Interviewer: Two sequences are on the table. The target is an ester cyclase from Streptomyces sp. 150FB, possibly just one domain of it: MNDLNTGPTPDSAELRSFILEFNSAWNSHRFERAGEFYAEPFVHNGVRRDIASFHAQNINLIGAFPDWHWKIEHVVVEGDLACVLYTITGTHRGVYEGIEPTNRKFRTSELAHYRIAAGRIVESWYLYDNADLKRQLTRS
The starting binder is a nanobody, numbered sequentially along the chain: DVQLQASGGGSVQAGGSLRLSCVASQNIDRFFFMGWYRQVPGSQRERVALIGSLGTDYAGSVEGRFTISRDNAKNSIYLQMNNLKPEDSAVYYCRAVGRGEYWGQGTQVTVSS

Modelled complex:
């Protein structure tokens, strides 16, 4: 049984500030800067990852959607976890998973959570409906 | 490696003012945010104010009385503390977050009634 005074509750305002700066870095598409928020290595969707592979994936994403944008809708903080609901948008300007550019816009949701320790993300999870995204690109 | 040097503490009477400074050994543009924290003996360290590229944040107990600011050219942040109260007496620490976290040594602020 844990004692009520065994340790401090992380300051939720601090984690919210962290998430805002993190989101700003991602939306600037400066992925070296965004990568600085992560521990090396970190756990991403249940798998240990390094920053280099993460950067490569994001470069490909911006190639397809140069205006990709994460808008924060909600941030929920509990302890060292920050859970974020995003609206994600973009315009299809490059090849995405074999789909030639359509110039169509998409809008869908992404849910993510981040475990933050000593000023770094040590664990992250995210999901967005990629099938819905692709359907928005290819429907007439 | 990042070093933070806090200064500007001292003793003042209630209602007085002090200005704290924190100088970083590196360009502060690299940090996601910086801030001031304080600690009273026997208590946990608490957030006083934060400053990042997107703005500032203050603890409720100091809002309207304290102002955090940043001077990138001097690699410094400041805490202007006005209308000081005895409850503001603490050791004040500066902190930087960016590719980890860094703490300065404390500077004592003592407010007498």
């Amino acid at each position: 049984m844990n004692d009520l005074n065994t340790g401090p509750t992380p300051d939720s305002a601090e984690l919210r500030s962290f998430i805002l700066e993190f989101n700003s870095a991602w939306n600037s598409h400066r992925f070296e800067r965004a990568g600085e928020f992560y521990a090396e290595p970190f756990v991403h969707n249940g798998v240990r990852r390094d920053i280099a592979s993460f950067h490569a994936q994001n470069i490909n994403l911006i190639g397809a959607f140069p205006d990709w944008h994460w808008k924060i809708e909600h941030v929920v903080v509990e302890g060292d976890l920050a859970c974020v609901l995003y609206t994600i948008t973009g315009t299809h300007r490059g090849v995405y998973e074999g789909i030639e550019p359509t110039n169509r816009k998409f809008r869908t949701s992404e849910l993510a959570h981040y475990r933050i320790a000593a000023g770094r993300i040590v664990e992250s999870w995210y999901l967005y409906d990629n099938a819905d995204l692709k359907r928005q690109l290819t429907r007439s | 490696d990042v070093q933070l040097q806090a200064s500007g503490g001292g003793s003042v009477q209630a209602g007085g003012s002090l200005r704290l400074s924190c100088v970083a050994s590196q360009n502060i543009d690299r940090f996601f945010f910086m801030g001031w924290y304080r600690q009273v003996p026997g208590s946990q360290r608490e957030r006083v104010a934060l400053i990042g590229s997107l703005g500032t944040d203050y603890a409720g107990s100091v809002e309207g009385r304290f102002t955090i600011s940043r001077d990138n050219a001097k690699n410094s942040i400041y805490l202007q503390m006005n209308n000081l109260k005895p409850e503001d007496s603490a050791v004040y620490y500066c902190r930087a977050v960016g590719r980890g976290e860094y703490w300065g040594q404390g500077t004592q602020v003592t407010v007498s009634s």
How does this starting design sit on the target?

Designer: In the model, it leans on two target helices and nearby loops. In the first binding loop (CDR1), the binder's Phe32 lies against the target's Phe18, Glu21, Arg33, Glu36 and Phe37. In the second (CDR2), Ser53 hydrogen-bonds to the target's Glu21, and Leu54 rests on the target's Leu20, Glu21 and Ser24. In the third (CDR3), Arg95 forms a salt bridge with the target's Glu14. From the framework, Tyr37 hydrogen-bonds to that same Glu14, while Arg47 pairs with the target's Asp11.

Interviewer: Is any of this measured?

Designer: No. Structures and outcomes alike are computed, and no binding experiment stands behind them.

Interviewer: The first trial is F32A, in CDR1. What happens to predicted binding?

Designer: It likely stays put, so the starting design remains the running best. Phe32 covers five target residues; Ala32 keeps only Phe18, Glu21 and Phe37. Meanwhile, the binder's Leu50 picks up contact with the target's Ala13 and Glu14, and Tyr37 now also touches Glu14. Those small gains may offset the loss of a large aromatic ring.

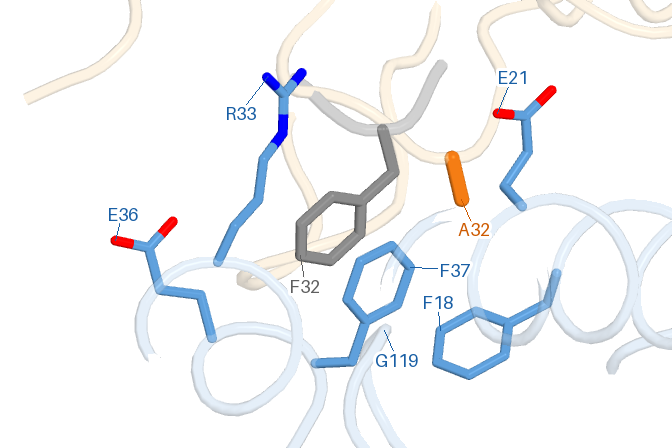
F32A, with the old side chain gray, the new one orange, and the target's Phe18, Glu21, Arg33, Glu36 and Phe37 blue. Throughout, dashed lines are the polar contacts of just the one model drawn; the text counts only contacts that most of the models share.

Interviewer: Now R30W in CDR1 together with G52D in CDR2. Can this pair out-bind the running best?

Designer: No, it is predicted to fall far short, and the running best stands. Beforehand, Arg30 hydrogen-bonds through its backbone to the target's Arg33, and Gly52 sits near the target's Glu21 with little contact. With both mutations, the model finds no placement it can trust. Asp52 would bring negative charge towards the negative Glu21, which may hurt, but the trial cannot separate that from the Trp.

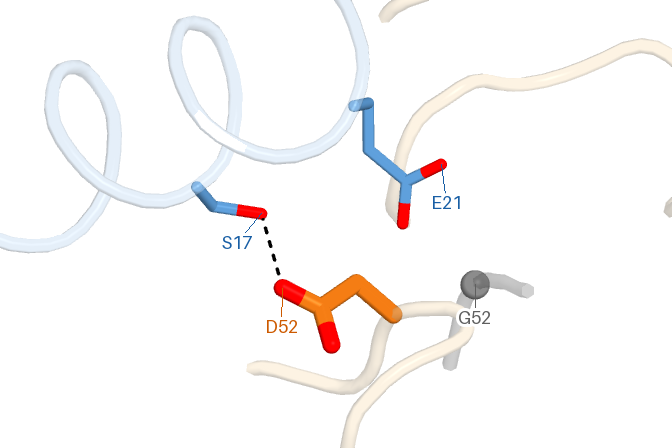
G52D, shown with the target's Ser17 and Glu21.

Interviewer: Here is a claim: F32H in CDR1 with L54V in CDR2 makes a better binder than the running best. Agree or disagree?

Designer: Agree, it is predicted to bind better, and the pair becomes the running best. His32 still lies against the target's Phe18, Glu36 and Phe37, and its side chain adds hydrogen bonds to Arg33 and to the backbone of Glu36. Val54 keeps its contact with Leu20 and Glu21 and its backbone hydrogen bond to Glu21, giving up only Ser24. A ring that is both aromatic and polar plausibly suits this mixed patch, though the two mutations arrive together and the credit can't be divided.

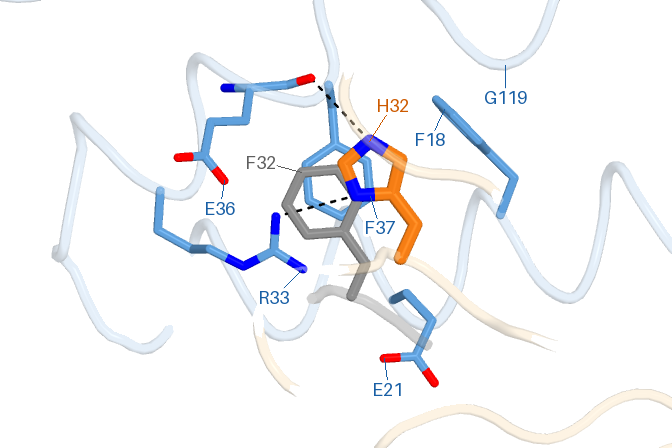
F32H, shown with the target's Phe18, Glu21, Arg33, Glu36 and Phe37.

Interviewer: Next door in CDR1 is F31D. Would it outcompete the running best for the target?

Designer: No, plausibly it would lose by a wide margin, so His32 and Val54 carry on without it. In the starting model, Phe31 reaches the target's Arg33 through its backbone only. With Asp31, no reliable pose emerges. The contacts don't explain this: a negative side chain near an arginine might even look attractive on charge alone.

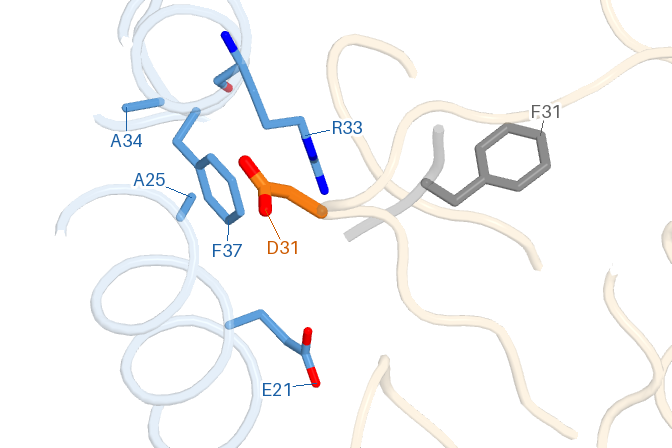
F31D, laid onto the earlier design's pose, with the target's Glu21, Ala25, Arg33, Ala34 and Phe37.

Interviewer: Moving to CDR3, characterise the effect of R95N on binding to the target.

Designer: Unfavourable: predicted binding suffers badly, and the running best is unchanged. Arg95 makes a salt bridge with the target's Glu14. Asn95 is polar but uncharged, so it cannot replace that pairing, and the model no longer places the binder with confidence. Losing the charge is the likely reason.

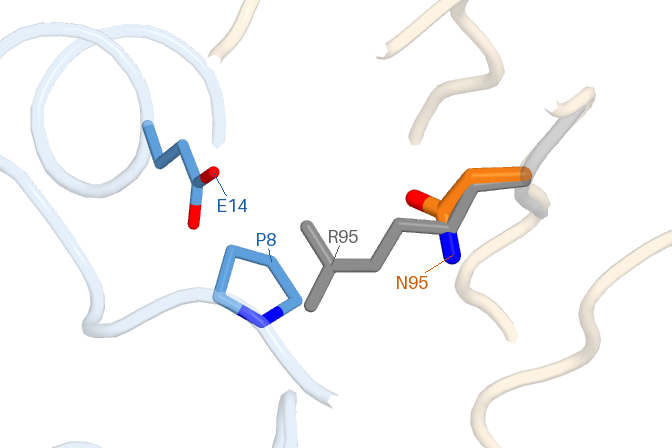
R95N, laid onto the earlier design's pose, with the target's Pro8 and Glu14.

Interviewer: S53D swaps one CDR2 side chain for a charged one. What happens to predicted binding?

Designer: It likely stays about where it is, and the mutation is not carried forward. Ser53 bonds to the target's Glu21 through both backbone and side chain. Asp53 keeps the backbone bond but loses the other, and sets a negative charge close to the negative Glu21. That ought to cost something; perhaps the surviving backbone bond, plus a new contact between the binder's Phe33 and the target's Glu14, makes up for it.

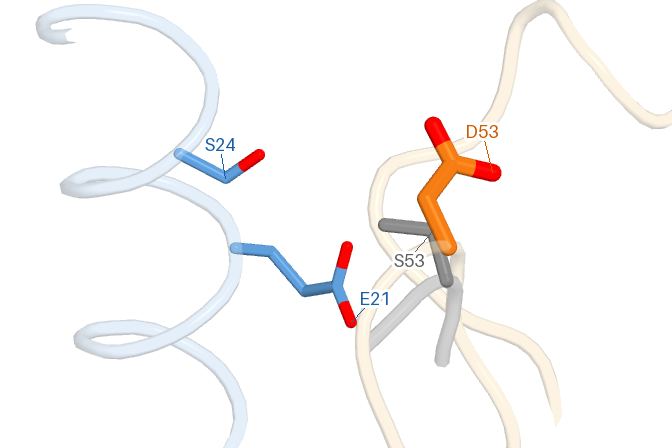
S53D, shown with the target's Glu21 and Ser24.

Interviewer: Two mutations next, H32L in CDR1 and V54Y in CDR2. Can the double variant out-bind the running best?

Designer: No, by prediction it falls far short, and His32 and Val54 stay. His32 supplies hydrogen bonds to the target's Arg33 and Glu36 that Leu32 cannot make. Tyr54 is much bulkier than the valine that rests on the target's Leu20 and Glu21. Either change could be behind the loss of a dependable pose, and nothing here tells them apart.

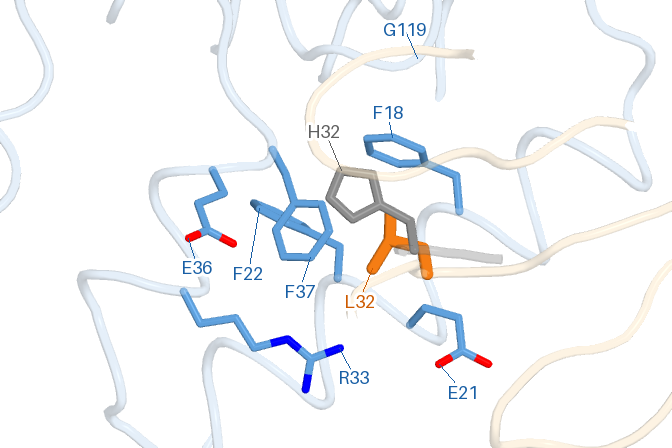
H32L, shown with the target's Phe18, Glu21, Phe22, Arg33, Glu36 and Phe37.

Interviewer: Claim: L50Y with V54A, both in CDR2, is a better binder than the running best. Agree or disagree?

Designer: Disagree; it is predicted to bind far worse, and the running best holds. Tyr50 actually gains ground, with a hydrogen bond to the target's Glu14 and new contact with Ser17. Ala54 keeps its backbone bond to Glu21 but no longer covers Leu20, and His32 loses its hydrogen bond to the target's Arg33. The smaller Ala54 may leave Leu20 too exposed, but with two mutations that stays a suspicion.

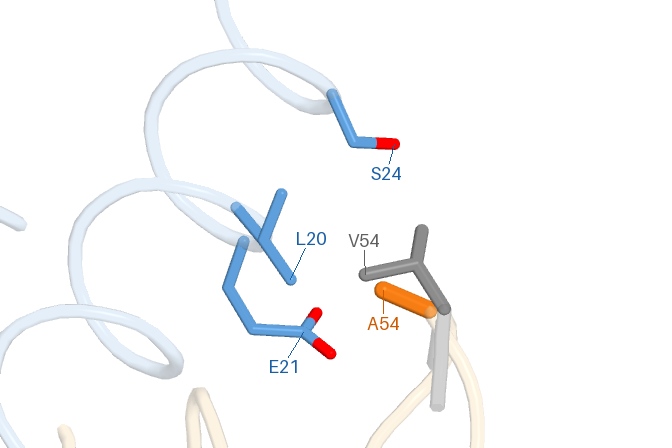
V54A, shown with the target's Leu20, Glu21 and Ser24.

Interviewer: Now S53T and V54H, neighbours in CDR2. Would this variant outcompete the running best for the target?

Designer: No, plausibly it would lose heavily, and neither mutation is kept. Thr53 retains the backbone bond to the target's Glu21 but drops the side-chain one. His54 bonds to Glu21 and Ser24, yet gives up valine's contact with Leu20. Extra polar contacts evidently don't rescue the pair; a likely reason is that a polar ring is a poor substitute for a greasy side chain beside a leucine.

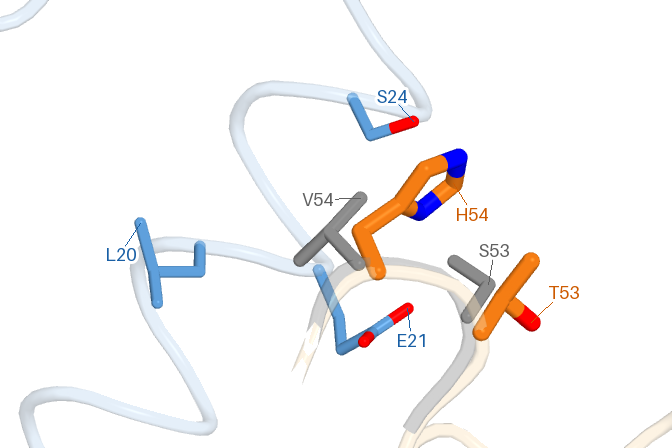
V54H and S53T, shown with the target's Leu20, Glu21 and Ser24.

Interviewer: H32Y comes with V54L, which restores the original Leu54. Characterise the effect on binding to the target.

Designer: Unfavourable: predicted binding drops a long way, and the running best remains. His32 and Val54 lose their modelled contacts because no convincing pose appears. Leu54 is acceptable in the starting design, where Phe32 accompanies it, so it isn't ruled out by itself. Tyr32 is larger than His32 and may fit less well, but the contacts don't settle the matter.

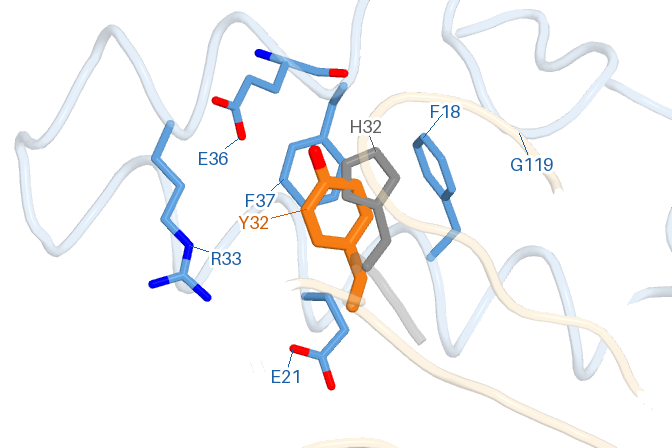
H32Y, shown with the target's Phe18, Glu21, Arg33, Glu36 and Phe37.

Interviewer: Back to CDR3, with R99L. What happens to predicted binding?

Designer: It likely stays put, so Arg99 is retained. Arg99 lies against the target's Glu36 and hydrogen-bonds through its backbone to Arg120. Leu99 keeps the first contact and loses the second. Phe33 and Leu50 of the binder gain contacts with the target's helix around Ala13, Glu14 and Ser17, which may balance the account.

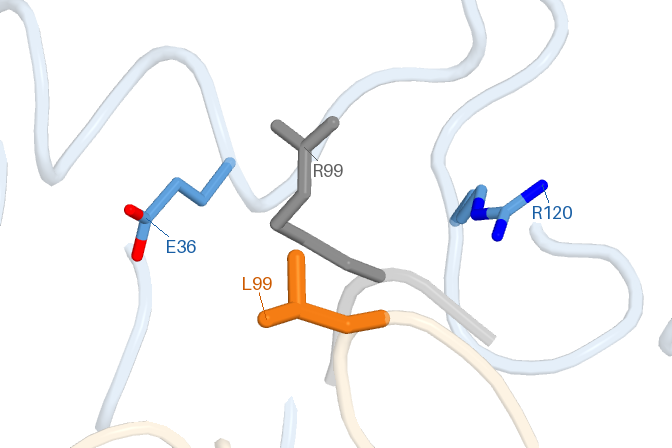
R99L, shown with the target's Glu36 and Arg120.

Interviewer: The same position gets a small polar residue in R99S. Can this one out-bind the running best?

Designer: No, it is predicted to tie, and Arg99 stays again. This time the pattern flips: Ser99 keeps the backbone bond to the target's Arg120 but no longer touches Glu36. The binder's Arg30 regains its backbone bond to the target's Arg33. Taken with R99L, this suggests that neither contact at position 99 is critical alone.

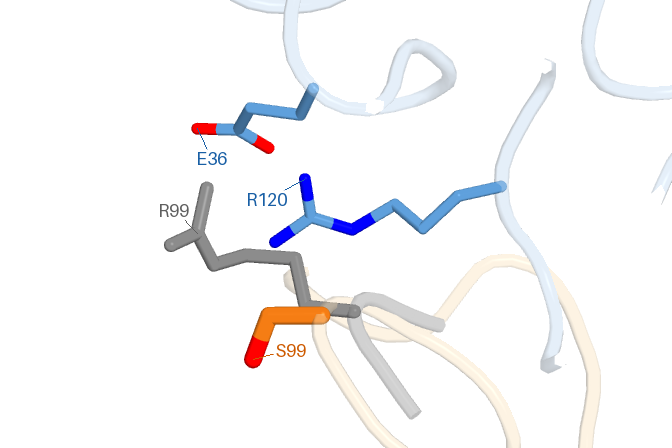
R99S, shown with the target's Glu36 and Arg120.

Interviewer: Claim: E101A, also in CDR3, makes a better binder than the running best. Agree or disagree?

Designer: Agree, predicted binding improves, and E101A joins F32H and L54V in the running best. Glu101 has no steady target contact in the preceding model, whereas Ala101 settles against the target's Ala118. Phe33 and Leu50 also gain contacts, though Phe31 loses its backbone bond to Arg33 and His32 its bond to the backbone of Glu36. A small nonpolar side chain probably suits the nonpolar Ala118 better than a charged one does.

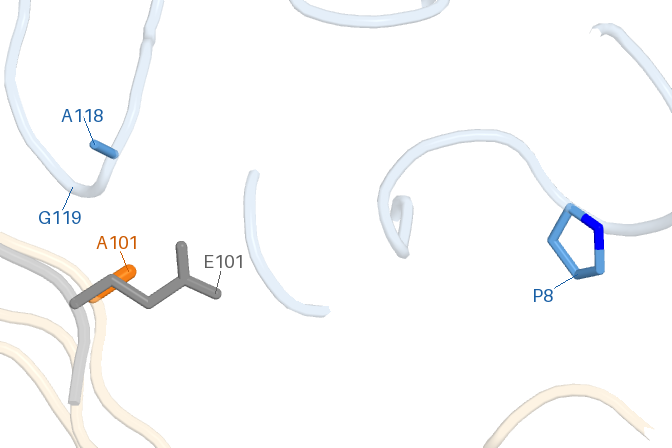
E101A, shown with the target's Pro8, Ala118 and Gly119.

Interviewer: R95N returns, now alongside Ala101. Would it outcompete the running best for the target?

Designer: No, plausibly it would lose by a wide margin here too, so Arg95 stays. The story repeats: the salt bridge to the target's Glu14 disappears, and so does any dependable pose. The neutral Asn95 again seems unable to stand in for a positive charge, even in the improved background.

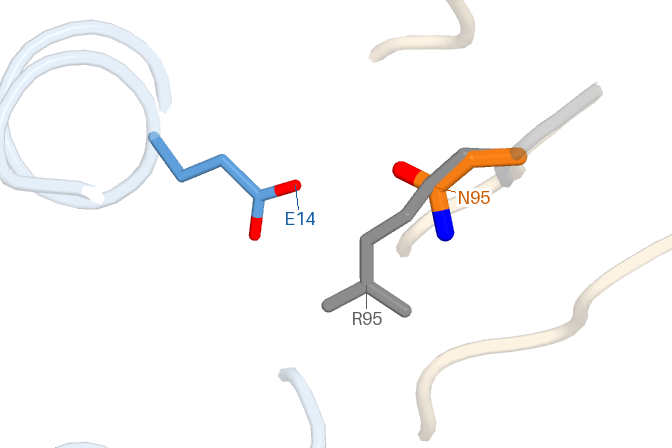
R95N, laid onto the earlier design's pose, with the target's Glu14.

Interviewer: G52A and G55N put side chains on two CDR2 glycines. Characterise the effect on binding to the target.

Designer: Unfavourable: predicted binding suffers plainly, and both glycines are kept. On contacts alone this is puzzling. Neither glycine does much beyond sitting near the target's Glu21, whereas Ala52 now touches Glu21 and Asn55 touches Leu20. More contact comes with a worse prediction. The added bulk may crowd the loop, but the contacts don't show it, and the two changes can't be separated.

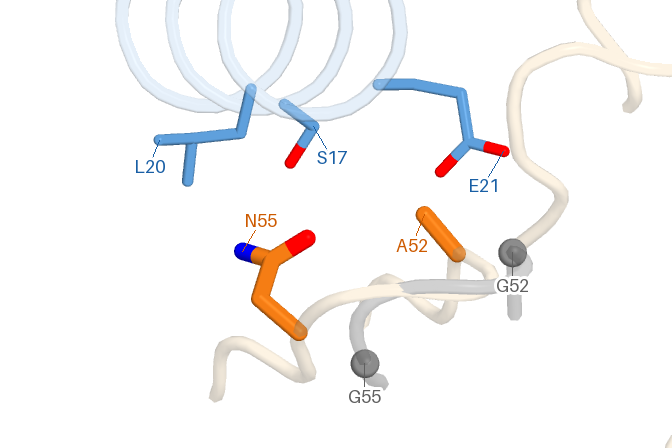
G55N and G52A, shown with the target's Ser17, Leu20 and Glu21.

Interviewer: And L50N, a single CDR2 mutation. What happens to predicted binding?

Designer: It likely goes down, plainly, and Leu50 stays. Leu50 rests on the target's Ala13 and Glu14; Asn50 trades that for a hydrogen bond to Ser17. Arg47 also loses its contact and salt bridge with the target's Asp11, and Tyr37 keeps less of Glu14. The polar Asn50 is probably a poor match for the nonpolar surface at Ala13.

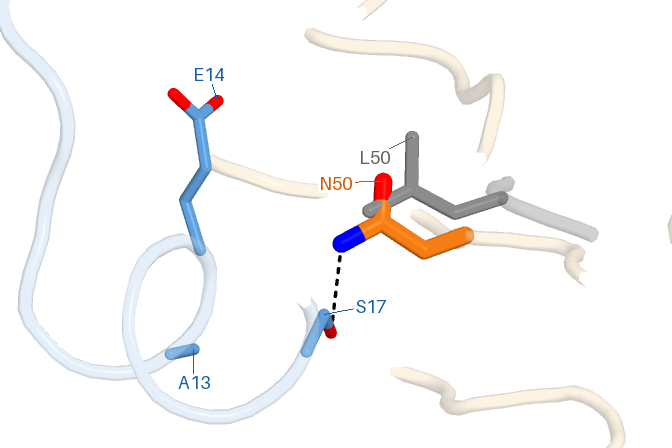
L50N, shown with the target's Ala13, Glu14 and Ser17.

Interviewer: So which design ends up as the overall best?

Designer: The starting nanobody with F32H, L54V and E101A, predicted to bind far better than the start: DVQLQASGGGSVQAGGSLRLSCVASQNIDRFHFMGWYRQVPGSQRERVALIGSVGTDYAGSVEGRFTISRDNAKNSIYLQMNNLKPEDSAVYYCRAVGRGAYWGQGTQVTVSS
Its modelled interface also includes a salt bridge from the binder's Arg30 to the target's Glu36, and a backbone-to-backbone hydrogen bond from Gly100 to the target's Ala118.

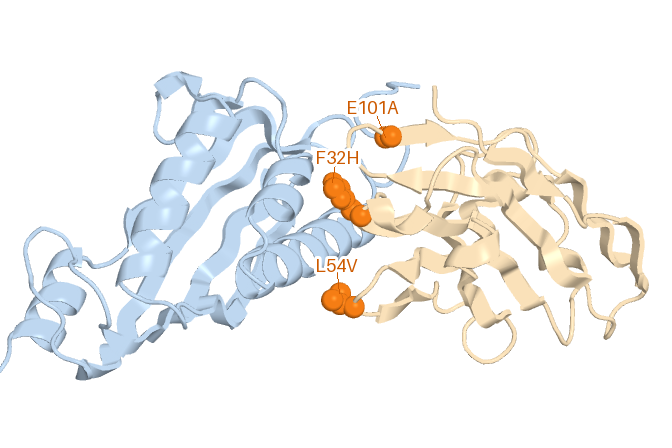
The whole final complex, target pale blue and binder pale orange, with the side chains that differ from the start as orange spheres.

Interviewer: What, then, does this target want from a binder?

Designer: The predictions favor a positive charge at position 95, facing the target's Glu14; Asn there fails in both backgrounds. At position 50 they favor a greasy side chain against Ala13 and Glu14. Asn is worse alone, and Tyr appears only in a losing pair.

Position 54 seems to want a mid-sized nonpolar residue over the target's Leu20. Val sits in the best design and Leu works in the starting one, while Ala, His and Tyr all turn up in losing pairs, so that lesson is tentative. At position 32, His fits the patch around Phe18, Arg33 and Phe37, though its benefit is never isolated from L54V. Ala merely ties with Phe in the starting design, and Leu and Tyr are tested only in losing pairs.

Position 101 favors small and nonpolar beside Ala118. Position 53 does well with Ser, whose backbone and side chain both bond to Glu21; Asp ties, and Thr is unresolved. Position 99 is forgiving.

As for what to avoid, the clearest warnings are Asp at position 31, for reasons the contacts don't reveal, and loss of the charge at 95. Side chains on the glycines at 52 and 55 look risky, but only from combined mutations. And a longer list of contacts doesn't guarantee a better prediction: several losing variants gain some.